The starting design is a 120-residue nanobody that lies against a largely helical face of precorrin-2 C20-methyltransferase from Syntrophothermus. All structures and binding effects here are computed, not measured.

Target sequence: MGVFYGIGVGSGDPELLTLKACKTLRLLDVLITPVTAEEKESLAYNIVRDLLNHNVEVLFRRFPMSEDPAIWQESAAAVAEEIRILIGNGKNVGFVTLGDPMFYSTYVYLLQELKRRGIDAQTIPGISSVTAACSKTGVSLAEKNERIAIVPAVYAHTDIQPILDAFDTVVFMKVKGDCSSLIERLERAGMKETAVFVSRLGLDNEQIVYDLDEIRGCNVNYLSLIIARKKR

Starting binder: QVQLQESGGGLVQAGGSLRLSCAASGRTDNIVSYAWFRQTPGKEREFVAAIILSGDTTLYADSVKGRLTISRGNAKNTVSLQMNVLKPDDTAVYYCAASDYDGDDYDEYWGQGTQVTVSS

Backbone model:
């Protein structure tokens, strides 16, 4: 019986792979790498491609970015069944994901389907885009007794004021589309001037914006985050 | 709750071809994959090929890659195994298996098997 590994590969820079991720990648028989319906290449695969042994079979599998549970549940179940068959045939199988597998990642849906099949995964952490963004921008997430909230940016239709009031740093994950309303709320909370926008960190089209007015009305990519802090 | 029936086995000379079929009946709505296994006397059952119904992904044992092909059959709830360039080492009882998953319980169902004999 083979072993299944869920592998966090960080946000884009291959030099930020962990030693454990690198060692694990070299022992795989099969690598499963997620792609969206519209992409021909996996971002996670591109980070690790030069580290793989020649003999590894690389499988690209659709993991859509839909909020529809039926779409991603079907994808996760299909991949979990594929993994069950592969490890039952003695293969060591890896699944790579951007950042960390346990941090706002669709990997958890795969993990749930594997557990239902009686499969224990070995999950390998990766550097989160949040901490990588902080290192790149020089922004400290929290100091002393400060509190951090990390929230999905899709909350634009909900009342986020209690969160902005209660926490010293708020990180908005998966910022996509028009974020003008969120920027306005940050401005009213006195958090806009300290905020930073980071998109596609470590990738070819990396974008870092310190004046959020520059992204008002822009349609931003879901690999984006905003770190907002109360002024010290 | 799922019954599987294999067919298409028989005697063939080395280098020949056979096509195995597996028909599923009963409560088939929750089947997620079909697989073929084979067994020779005195050995453990060996994986041959599988097809995952979502997306029709196929998997093969290394020993059969390029010679055997699993696919959906023409009839509903059927799967076939096209076996080309057969070798004496392919002689075995071939079993169809189906994996059933309803979101809570995982079950496997097996056919009775069909004999494939490859003569020198």
């Amino acid at each position: 019986m083979g072993v299944f590994y869920g592998i966090g590969v960080g946000s884009g820079d291959p030099e930020l792979l962990t030693l454990k991720a690198c060692k694990t990648l070299r022992l795989l028989d099969v690598l499963i790498t997620p792609v969206t319906a519209e992409e021909k290449e996996s971002l996670a695969y591109n980070i690790v491609r030069d580290l793989l042994n020649h003999n590894v079979e690389v499988l690209f599998r659709r993991f859509p970015m839909s909020e529809d549970p039926a779409i991603w549940q079907e994808s996760a179940a299909a991949v979990a069944e594929e993994i069950r068959i592969l490890i039952g045939n003695g293969k060591n199988v890896g699944f790579v994901t951007l950042g960390d597998p346990m941090f706002y990642s669709t990997y958890v849906y795969l993990l749930q389907e594997l557990k239902r099949r009686g499969i224990d995964a070995q999950t390998i952490p990766g550097i989160s885009s949040v901490t990588a963004a902080c290192s790149k921008t020089g922004v400290s997430l929290a100091e002393k007794n400060e509190r951090i909230a990390i929230v999905p940016a899709v909350y634009a239709h909900t009342d986020i004021q209690p969160i902005l009031d209660a926490f010293d740093t708020v990180v908005f994950m998966k910022v996509k589309g028009d974020c003008s309303s969120l920027i306005e709320r940050l401005e009213r909370a006195g958090m806009k001037e300290t905020a930073v926008f980071v998109s596609r960190l470590g990738l070819d089209n990396e974008q870092i914006v310190y004046d959020l007015d520059e992204i008002r009305g822009c349609n931003v990519n879901y690999l984006s985050l905003i770190i907002a802090r109360k002024k010290r | 709750q799922v019954q599987l029936q294999e067919s298409g086995g028989g005697l063939v000379q080395a280098g020949g071809s056979l096509r195995l079929s597996c028909a599923a009946s009963g409560r088939t709505d929750n089947i997620v994959s079909y697989a073929w296994f084979r067994q020779t006397p005195g050995k453990e059952r060996e994986f041959v090929a599988a097809i995952i119904l979502s997306g029709d992904t196929t998997l093969y044992a290394d020993s059969v890659k390029g010679r055997l092909t699993i696919s959906r059959g023409n009839a509903k709830n059927t799967v076939s195994l096209q076996m080309n360039v057969l070798k004496p080492d392919d002689t075995a009882v071939y079993y169809c298996a189906a994996s059933d998953y309803d979101g809570d319980d995982y079950d496997e169902y097996w056919g009775q098997g069909t004999q494939v004999t490859v003569s020198s």

Numbering runs sequentially along each chain, not by an antibody scheme. Binder Phe47, Ala50, Ile52 and Leu59 gather around target Ile85, while Val32 and Ser33 in CDR1 meet target Glu81. In CDR3, Ser99, Tyr106 and Glu108 engage target Arg84, and framework Asp62 pairs with target Lys91. Each design makes replacements in the best binder so far, called the parent.

## Design 1: positions 57 and 59

The replacements are p.Thr57Tyr and p.Leu59Arg, both in CDR2. Binder Thr57 grazes target Arg61 and Glu82, and binder Leu59 rests against target Glu82, Ile85 and Leu86. In summary, the pair is a predicted setback.

Tyr57 lies against target Arg61, Ala78 and Glu82. Arg59 forms salt bridges to target Glu57 and Glu82 but approaches target Arg61. Repulsion or added bulk may outweigh the new contacts.

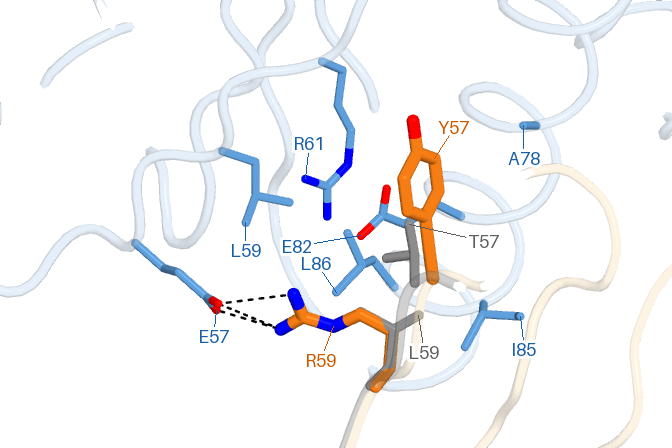
Replacements p.Thr57Tyr and p.Leu59Arg near target Glu57, Arg61 and Glu82, with old side chains gray, new ones orange and target residues blue. These views use one predicted model apiece and draw its polar contacts as dashes; some don't hold up in repeat predictions, and the text doesn't count them.

## Design 2: position 101

In CDR3, p.Tyr101Ala removes a ring that leans on target Arg116 and Arg117. In this model, the binder appears better at binding, and it becomes the parent.

Ala101 only brushes target Arg116, but the backbone of binder Gly103 gains a hydrogen bond to that arginine. Losing the ring may let the loop settle more favorably.

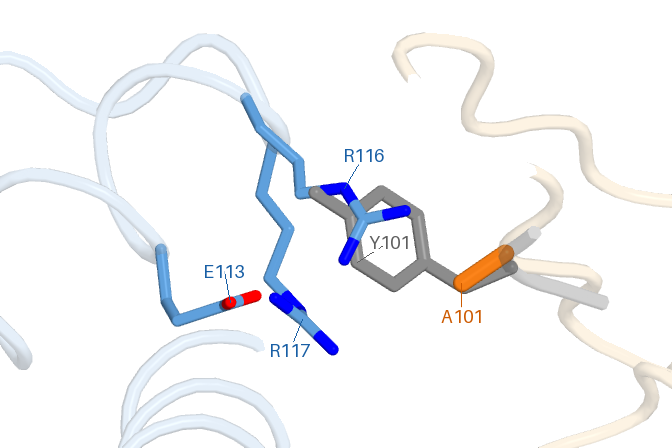
Replacement p.Tyr101Ala beside target Glu113, Arg116 and Arg117.

## Design 3: positions 57, 99, 101 and 107

This design combines p.Thr57Ser, p.Ser99Ile, p.Ala101Lys and p.Asp107Leu. Ser99 hydrogen-bonds to target Arg84, Thr57 and Ala101 make glancing contacts, and Asp107 has no lasting partner. With these in place, the binder is predicted to bind worse.

Ile99 packs against target Arg84, Ser57 stays marginal, and Lys101 and Leu107 find no partner. New contacts arise around CDR2, but binder Gly103 and Tyr106 lose hydrogen bonds to target Arg116 and Glu81 respectively, perhaps a poor trade.

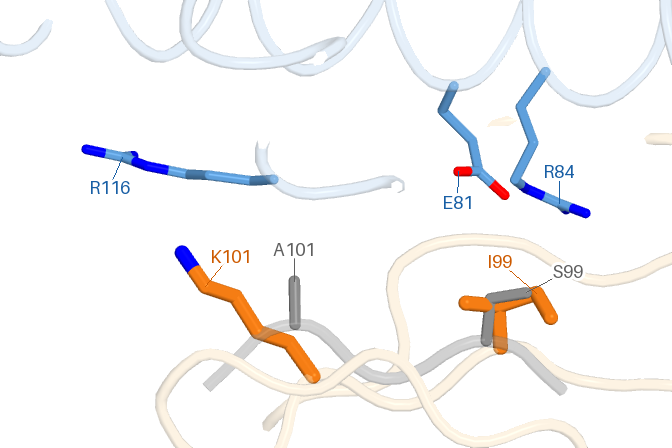
Replacements p.Ser99Ile and p.Ala101Lys with target Glu81, Arg84 and Arg116.

## Design 4: positions 55, 99, 101 and 108

Here p.Gly55Ile, p.Ser99Phe, p.Ala101Arg and p.Glu108Gln come together. Gly55 has no regular contact, Ser99 and Glu108 make polar bonds to target Arg84, and Ala101 brushes target Arg116. Swapped into the parent, the set boosts predicted binding and is carried forward.

Ile55 meets target Ala78, and Phe99 lies against target Arg84, which Gln108 releases. Salt bridges join Arg101 to target Glu113 and binder Asp104 to target Arg116. Aromatic rings often pair well with arginine, but no single replacement can be credited.

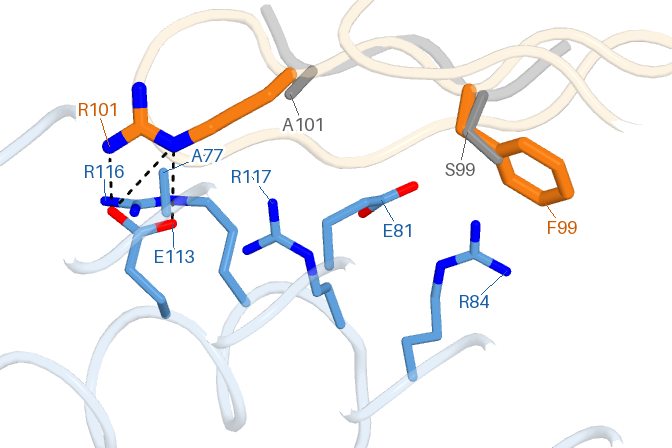
Replacements p.Ser99Phe and p.Ala101Arg with target Arg84, Glu113 and Arg116.

## Design 5: position 52

The replacement p.Ile52Val shortens a CDR2 side chain nestled against target Glu81, Glu82 and Ile85. Upon this change, the complex is expected to form less readily.

Val52 reaches only target Glu81, suggesting that isoleucine's extra carbon supplies useful packing.

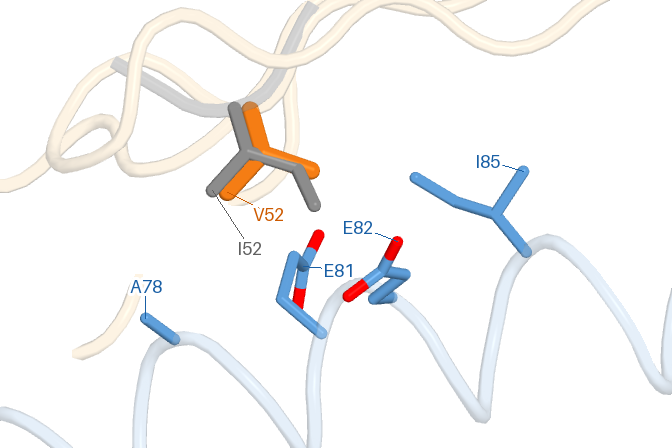
Replacement p.Ile52Val beside target Glu81, Glu82 and Ile85.

## Design 6: positions 33, 59, 99 and 106

The set is p.Ser33Arg, p.Leu59Arg, p.Phe99Ile and p.Tyr106Glu. Ser33 and Tyr106 hydrogen-bond to target Glu81 and Arg84, binder Leu59 covers target Ile85 and Leu86, and Phe99 meets target Arg84. This binder is a far weaker predicted hit than the parent.

No reliable bound arrangement emerges, so contacts cannot show which replacement is responsible.

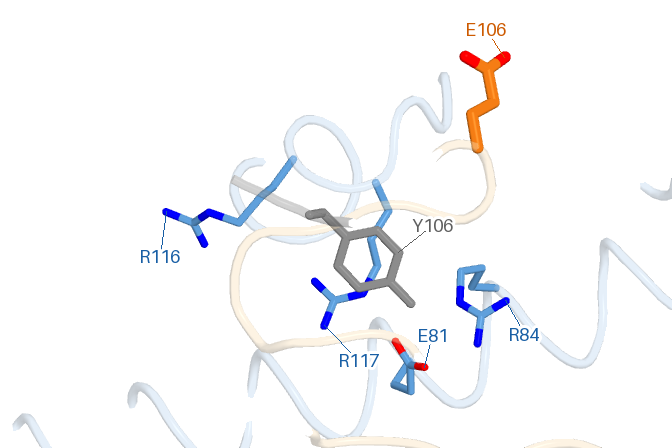
Replacement p.Tyr106Glu overlaid on the parent's pose, with target Glu81, Arg84, Arg116 and Arg117.

## Design 7: position 52

With p.Ile52Met, a flexible chain replaces the branched one touching target Glu81, Glu82 and Ile85. The computed verdict is a large setback.

The binder cannot be placed with confidence. Since methionine is also hydrophobic, side-chain shape probably matters here.

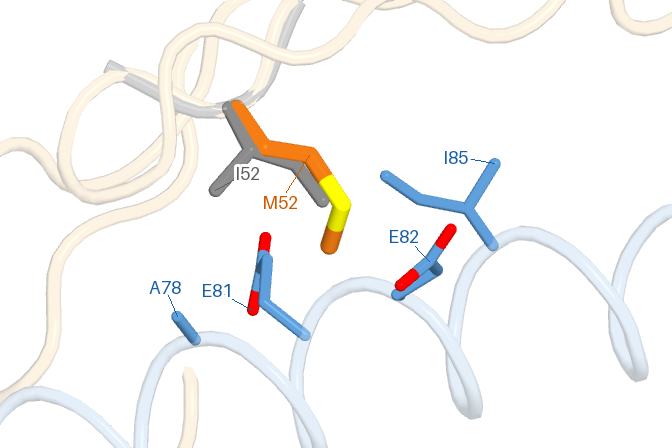
Replacement p.Ile52Met overlaid on the parent's pose, with target Glu81, Glu82 and Ile85.

## Design 8: positions 52 and 106

This design pairs p.Ile52Pro with p.Tyr106Ile. Ile52 sits by target Ile85, while Tyr106 spans target Glu81, Arg84, Arg116 and Arg117. In this model, the pair leaves the binder much worse at binding.

Its placement is uncertain. Proline may distort CDR2, and isoleucine cannot reproduce tyrosine's side-chain hydrogen bonds.

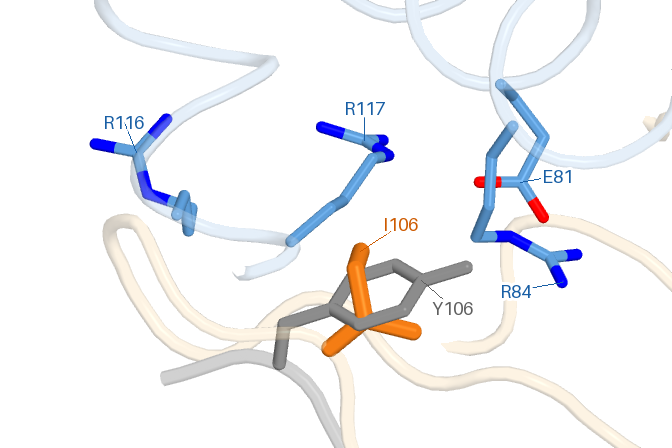
Replacement p.Tyr106Ile overlaid on the parent's pose, with target Glu81, Arg84, Arg116 and Arg117.

## Design 9: position 58

The replacement p.Thr58Lys alters a CDR2 residue with no persistent target contact. With lysine in place, predicted binding is about the same, and the parent is retained.

Lys58 also finds no partner, which plausibly explains the indifference.

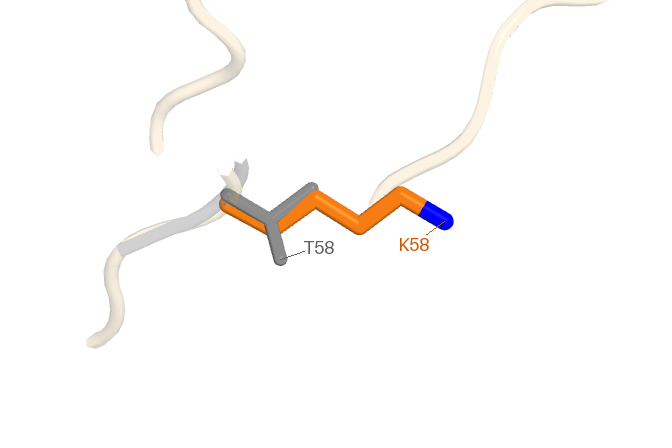
Replacement p.Thr58Lys, with no target residue near enough to draw.

## Design 10: positions 54, 57, 99 and 101

The replacements are p.Ser54Leu, p.Thr57Ser, p.Phe99Glu and p.Arg101Lys. Ser54 and Thr57 skim the target, Phe99 rests on target Arg84, and Arg101 pairs with target Glu113. Introduced into the parent, they greatly impair modelled binding.

Leu54 adds packing and Ser57 a hydrogen bond. Glu99 forms a salt bridge to target Arg84 but sits near the acidic target Glu81, which binder Tyr106 releases. Lys101 loses the link to target Glu113. These CDR3 disturbances may outweigh the gains.

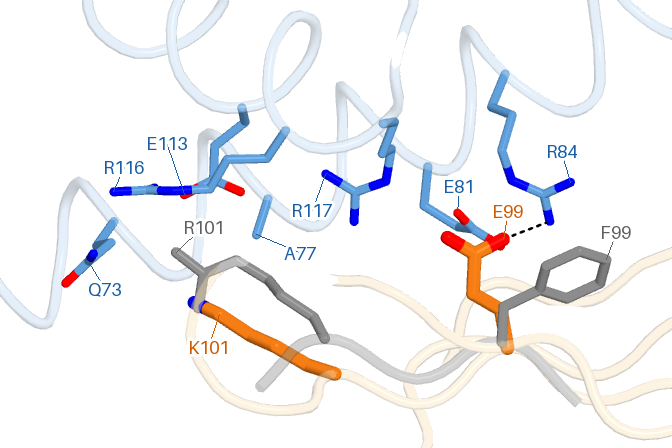
Replacements p.Phe99Glu and p.Arg101Lys with target Glu81, Arg84, Glu113 and Arg116.

## Design 11: positions 52 and 99

Here p.Ile52Val accompanies p.Phe99Glu. The old residues contact target Glu81, Glu82 and Ile85, and target Arg84, respectively. Upon these changes, the complex is predicted to form far less readily.

There is no dependable pose to inspect. Valine alone costs less, suggesting that Glu99 adds a penalty.

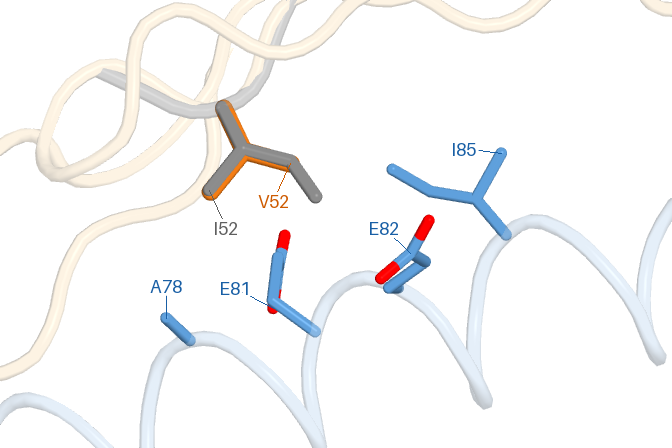
Replacement p.Ile52Val overlaid on the parent's pose, with target Glu81, Glu82 and Ile85.

## Design 12: position 106

In p.Tyr106Lys, lysine replaces the ring that hydrogen-bonds to target Glu81 and Arg84 and lies against target Arg116 and Arg117. The result is a much weaker computed hit than the parent.

Lys106 holds no lasting contact, and binder Leu59, Arg101 and Gly103 also lose interactions. A positive charge likely suits these arginines poorly, and the missing ring may unsettle the wider interface.

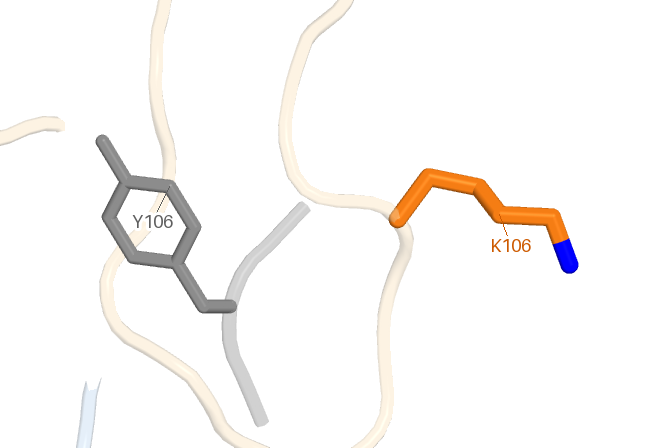
Replacement p.Tyr106Lys, with the parent overlaid on the variant's pose.

## Design 13: position 54

The replacement p.Ser54Arg lengthens a CDR2 residue that skims target Glu74 and Ala78. In summary, it is a predicted setback.

Arg54 packs against both and forms a salt bridge to target Glu74. These apparently favorable contacts do not explain the result.

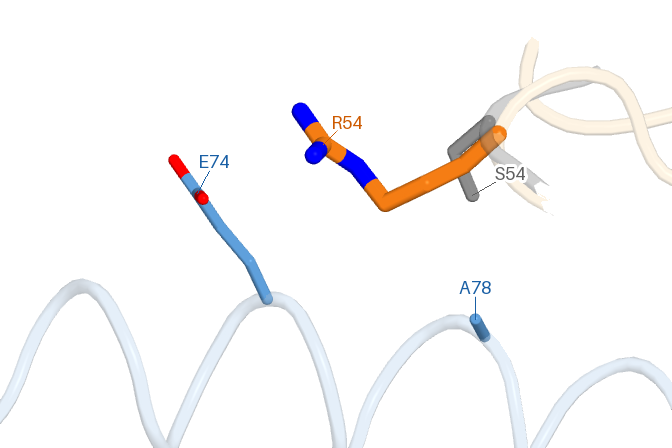
Replacement p.Ser54Arg beside target Glu74 and Ala78.

## Design 14: position 106

With p.Tyr106Gln, a neutral amide replaces the ring lying among target Glu81, Arg84, Arg116 and Arg117. In this model, the binder appears far worse at binding.

Gln106 does not engage the target, and the losses elsewhere match those with lysine. That points to the absence of tyrosine, more than charge, as the cause.

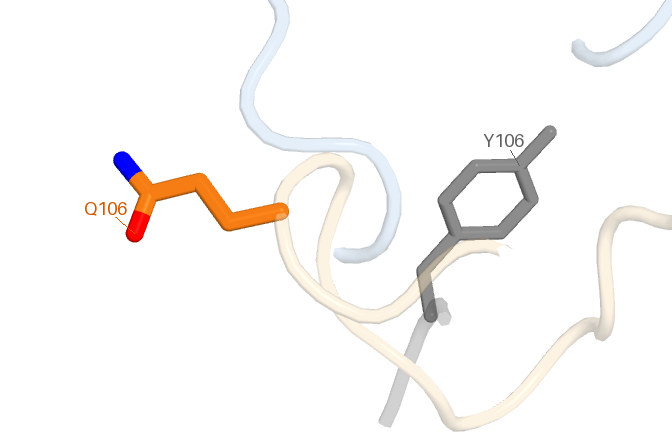
Replacement p.Tyr106Gln, with the parent overlaid on the variant's pose.

## Design 15: positions 99, 101, 105 and 106

CDR3 receives p.Phe99Ser, p.Arg101Asp, p.Asp105Glu and p.Tyr106Glu. Phe99 and Tyr106 share target Arg84, Arg101 pairs with target Glu113, and Asp105 has no regular partner. With these in place, the binder is expected to bind much worse.

Ser99 hydrogen-bonds to target Arg84, and Glu105 grazes target Arg116. Asp101 and Glu106 form salt bridges to target arginines but approach target Glu113 and Glu81 respectively, while binder Asp104 loses its bridge. On this mixed-charge surface, extra acids seem a poor substitute for aromatic packing.

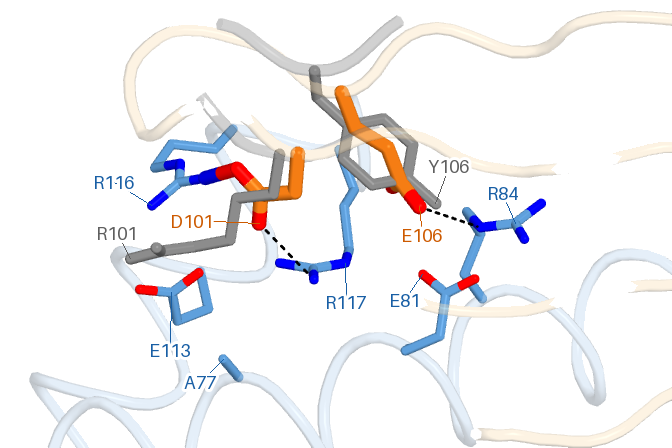
Replacements p.Arg101Asp and p.Tyr106Glu with target Glu81, Arg84, Glu113, Arg116 and Arg117.

## Design 16: positions 57 and 105

This design joins p.Thr57Arg and p.Asp105Glu. Thr57 lightly touches target Arg61 and Glu82, and Asp105 has no stable contact. Swapped into the parent, the pair boosts predicted binding, and both are kept.

Binder Arg57 forms salt bridges to target Glu57 and Glu82, despite nearby target Arg61. Glu105 remains unengaged, so the bridges are a plausible explanation, though neither replacement is tested alone.

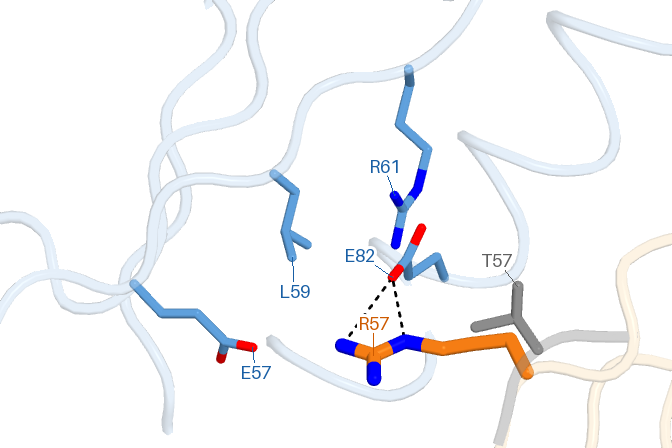
Replacement p.Thr57Arg beside target Glu57, Arg61 and Glu82.

## Design 17: positions 52 and 101

The replacements are p.Ile52Leu and p.Arg101Met. Ile52 contacts target Glu81, Glu82 and Ile85, and Arg101 pairs with target Glu113. Upon these changes, the modelled complex forms far less readily.

Leu52 keeps the same partners. Met101 trades the salt bridge for packing against target Arg116 and Arg117, and binder Tyr106 leaves target Arg116. The lost bridge, the altered branching at position 52, or both may be responsible.

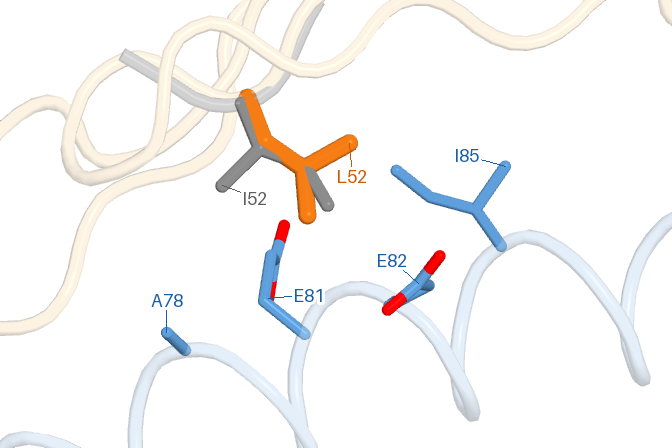
Replacement p.Ile52Leu beside target Glu81, Glu82 and Ile85.

## What the predictions favor

The best overall is design 16, with a confidently modelled interface and far better predicted binding than the start. It carries p.Gly55Ile, p.Thr57Arg, p.Ser99Phe, p.Tyr101Arg, p.Asp105Glu and p.Glu108Gln.

Final binder: QVQLQESGGGLVQAGGSLRLSCAASGRTDNIVSYAWFRQTPGKEREFVAAIILSIDRTLYADSVKGRLTISRGNAKNTVSLQMNVLKPDDTAVYYCAAFDRDGDEYDQYWGQGTQVTVSS

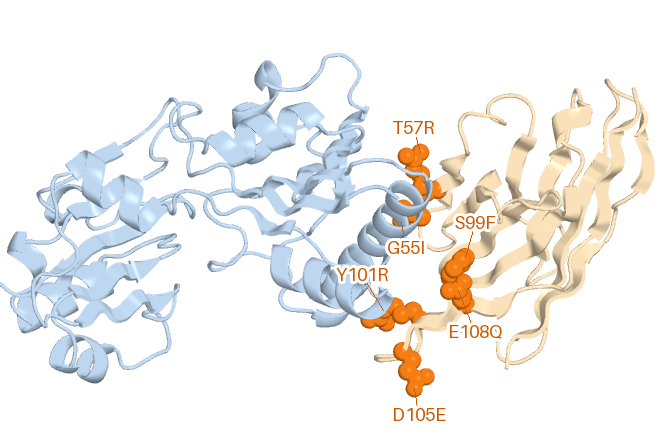
The final complex, with the target pale blue, the binder pale orange and side chains that differ from the start as orange spheres.

The clearest preferences, supported by single replacements, are for two residues present from the start. Binder position 52 favors isoleucine, whose branched shape joins Phe47, Ala50 and Leu59 around target Ile85. Position 106 favors tyrosine, which offers both a ring for the target's arginines and hydrogen bonds to target Glu81 and Arg84, partners it shares with binder Ser33.

Around these anchors, the predictions favor hydrophobic Ile55 against target Ala78, aromatic Phe99 against target Arg84, Arg57 reaching target Glu57 and Glu82, and Arg101 reaching target Glu113. These arrive in combinations, so their individual worth is less certain. The favored CDR3 also presents the Gly103 backbone and Asp104 to target Arg116.

The predictions argue against reshaping Ile52, replacing Tyr106 or putting arginine at binder position 54. More tentatively, they disfavor arginine at 59 and glutamate at 99. Because acids and bases sit side by side on this target, a new salt bridge is no guarantee of better predicted binding, especially when it costs existing packing or hydrogen bonds.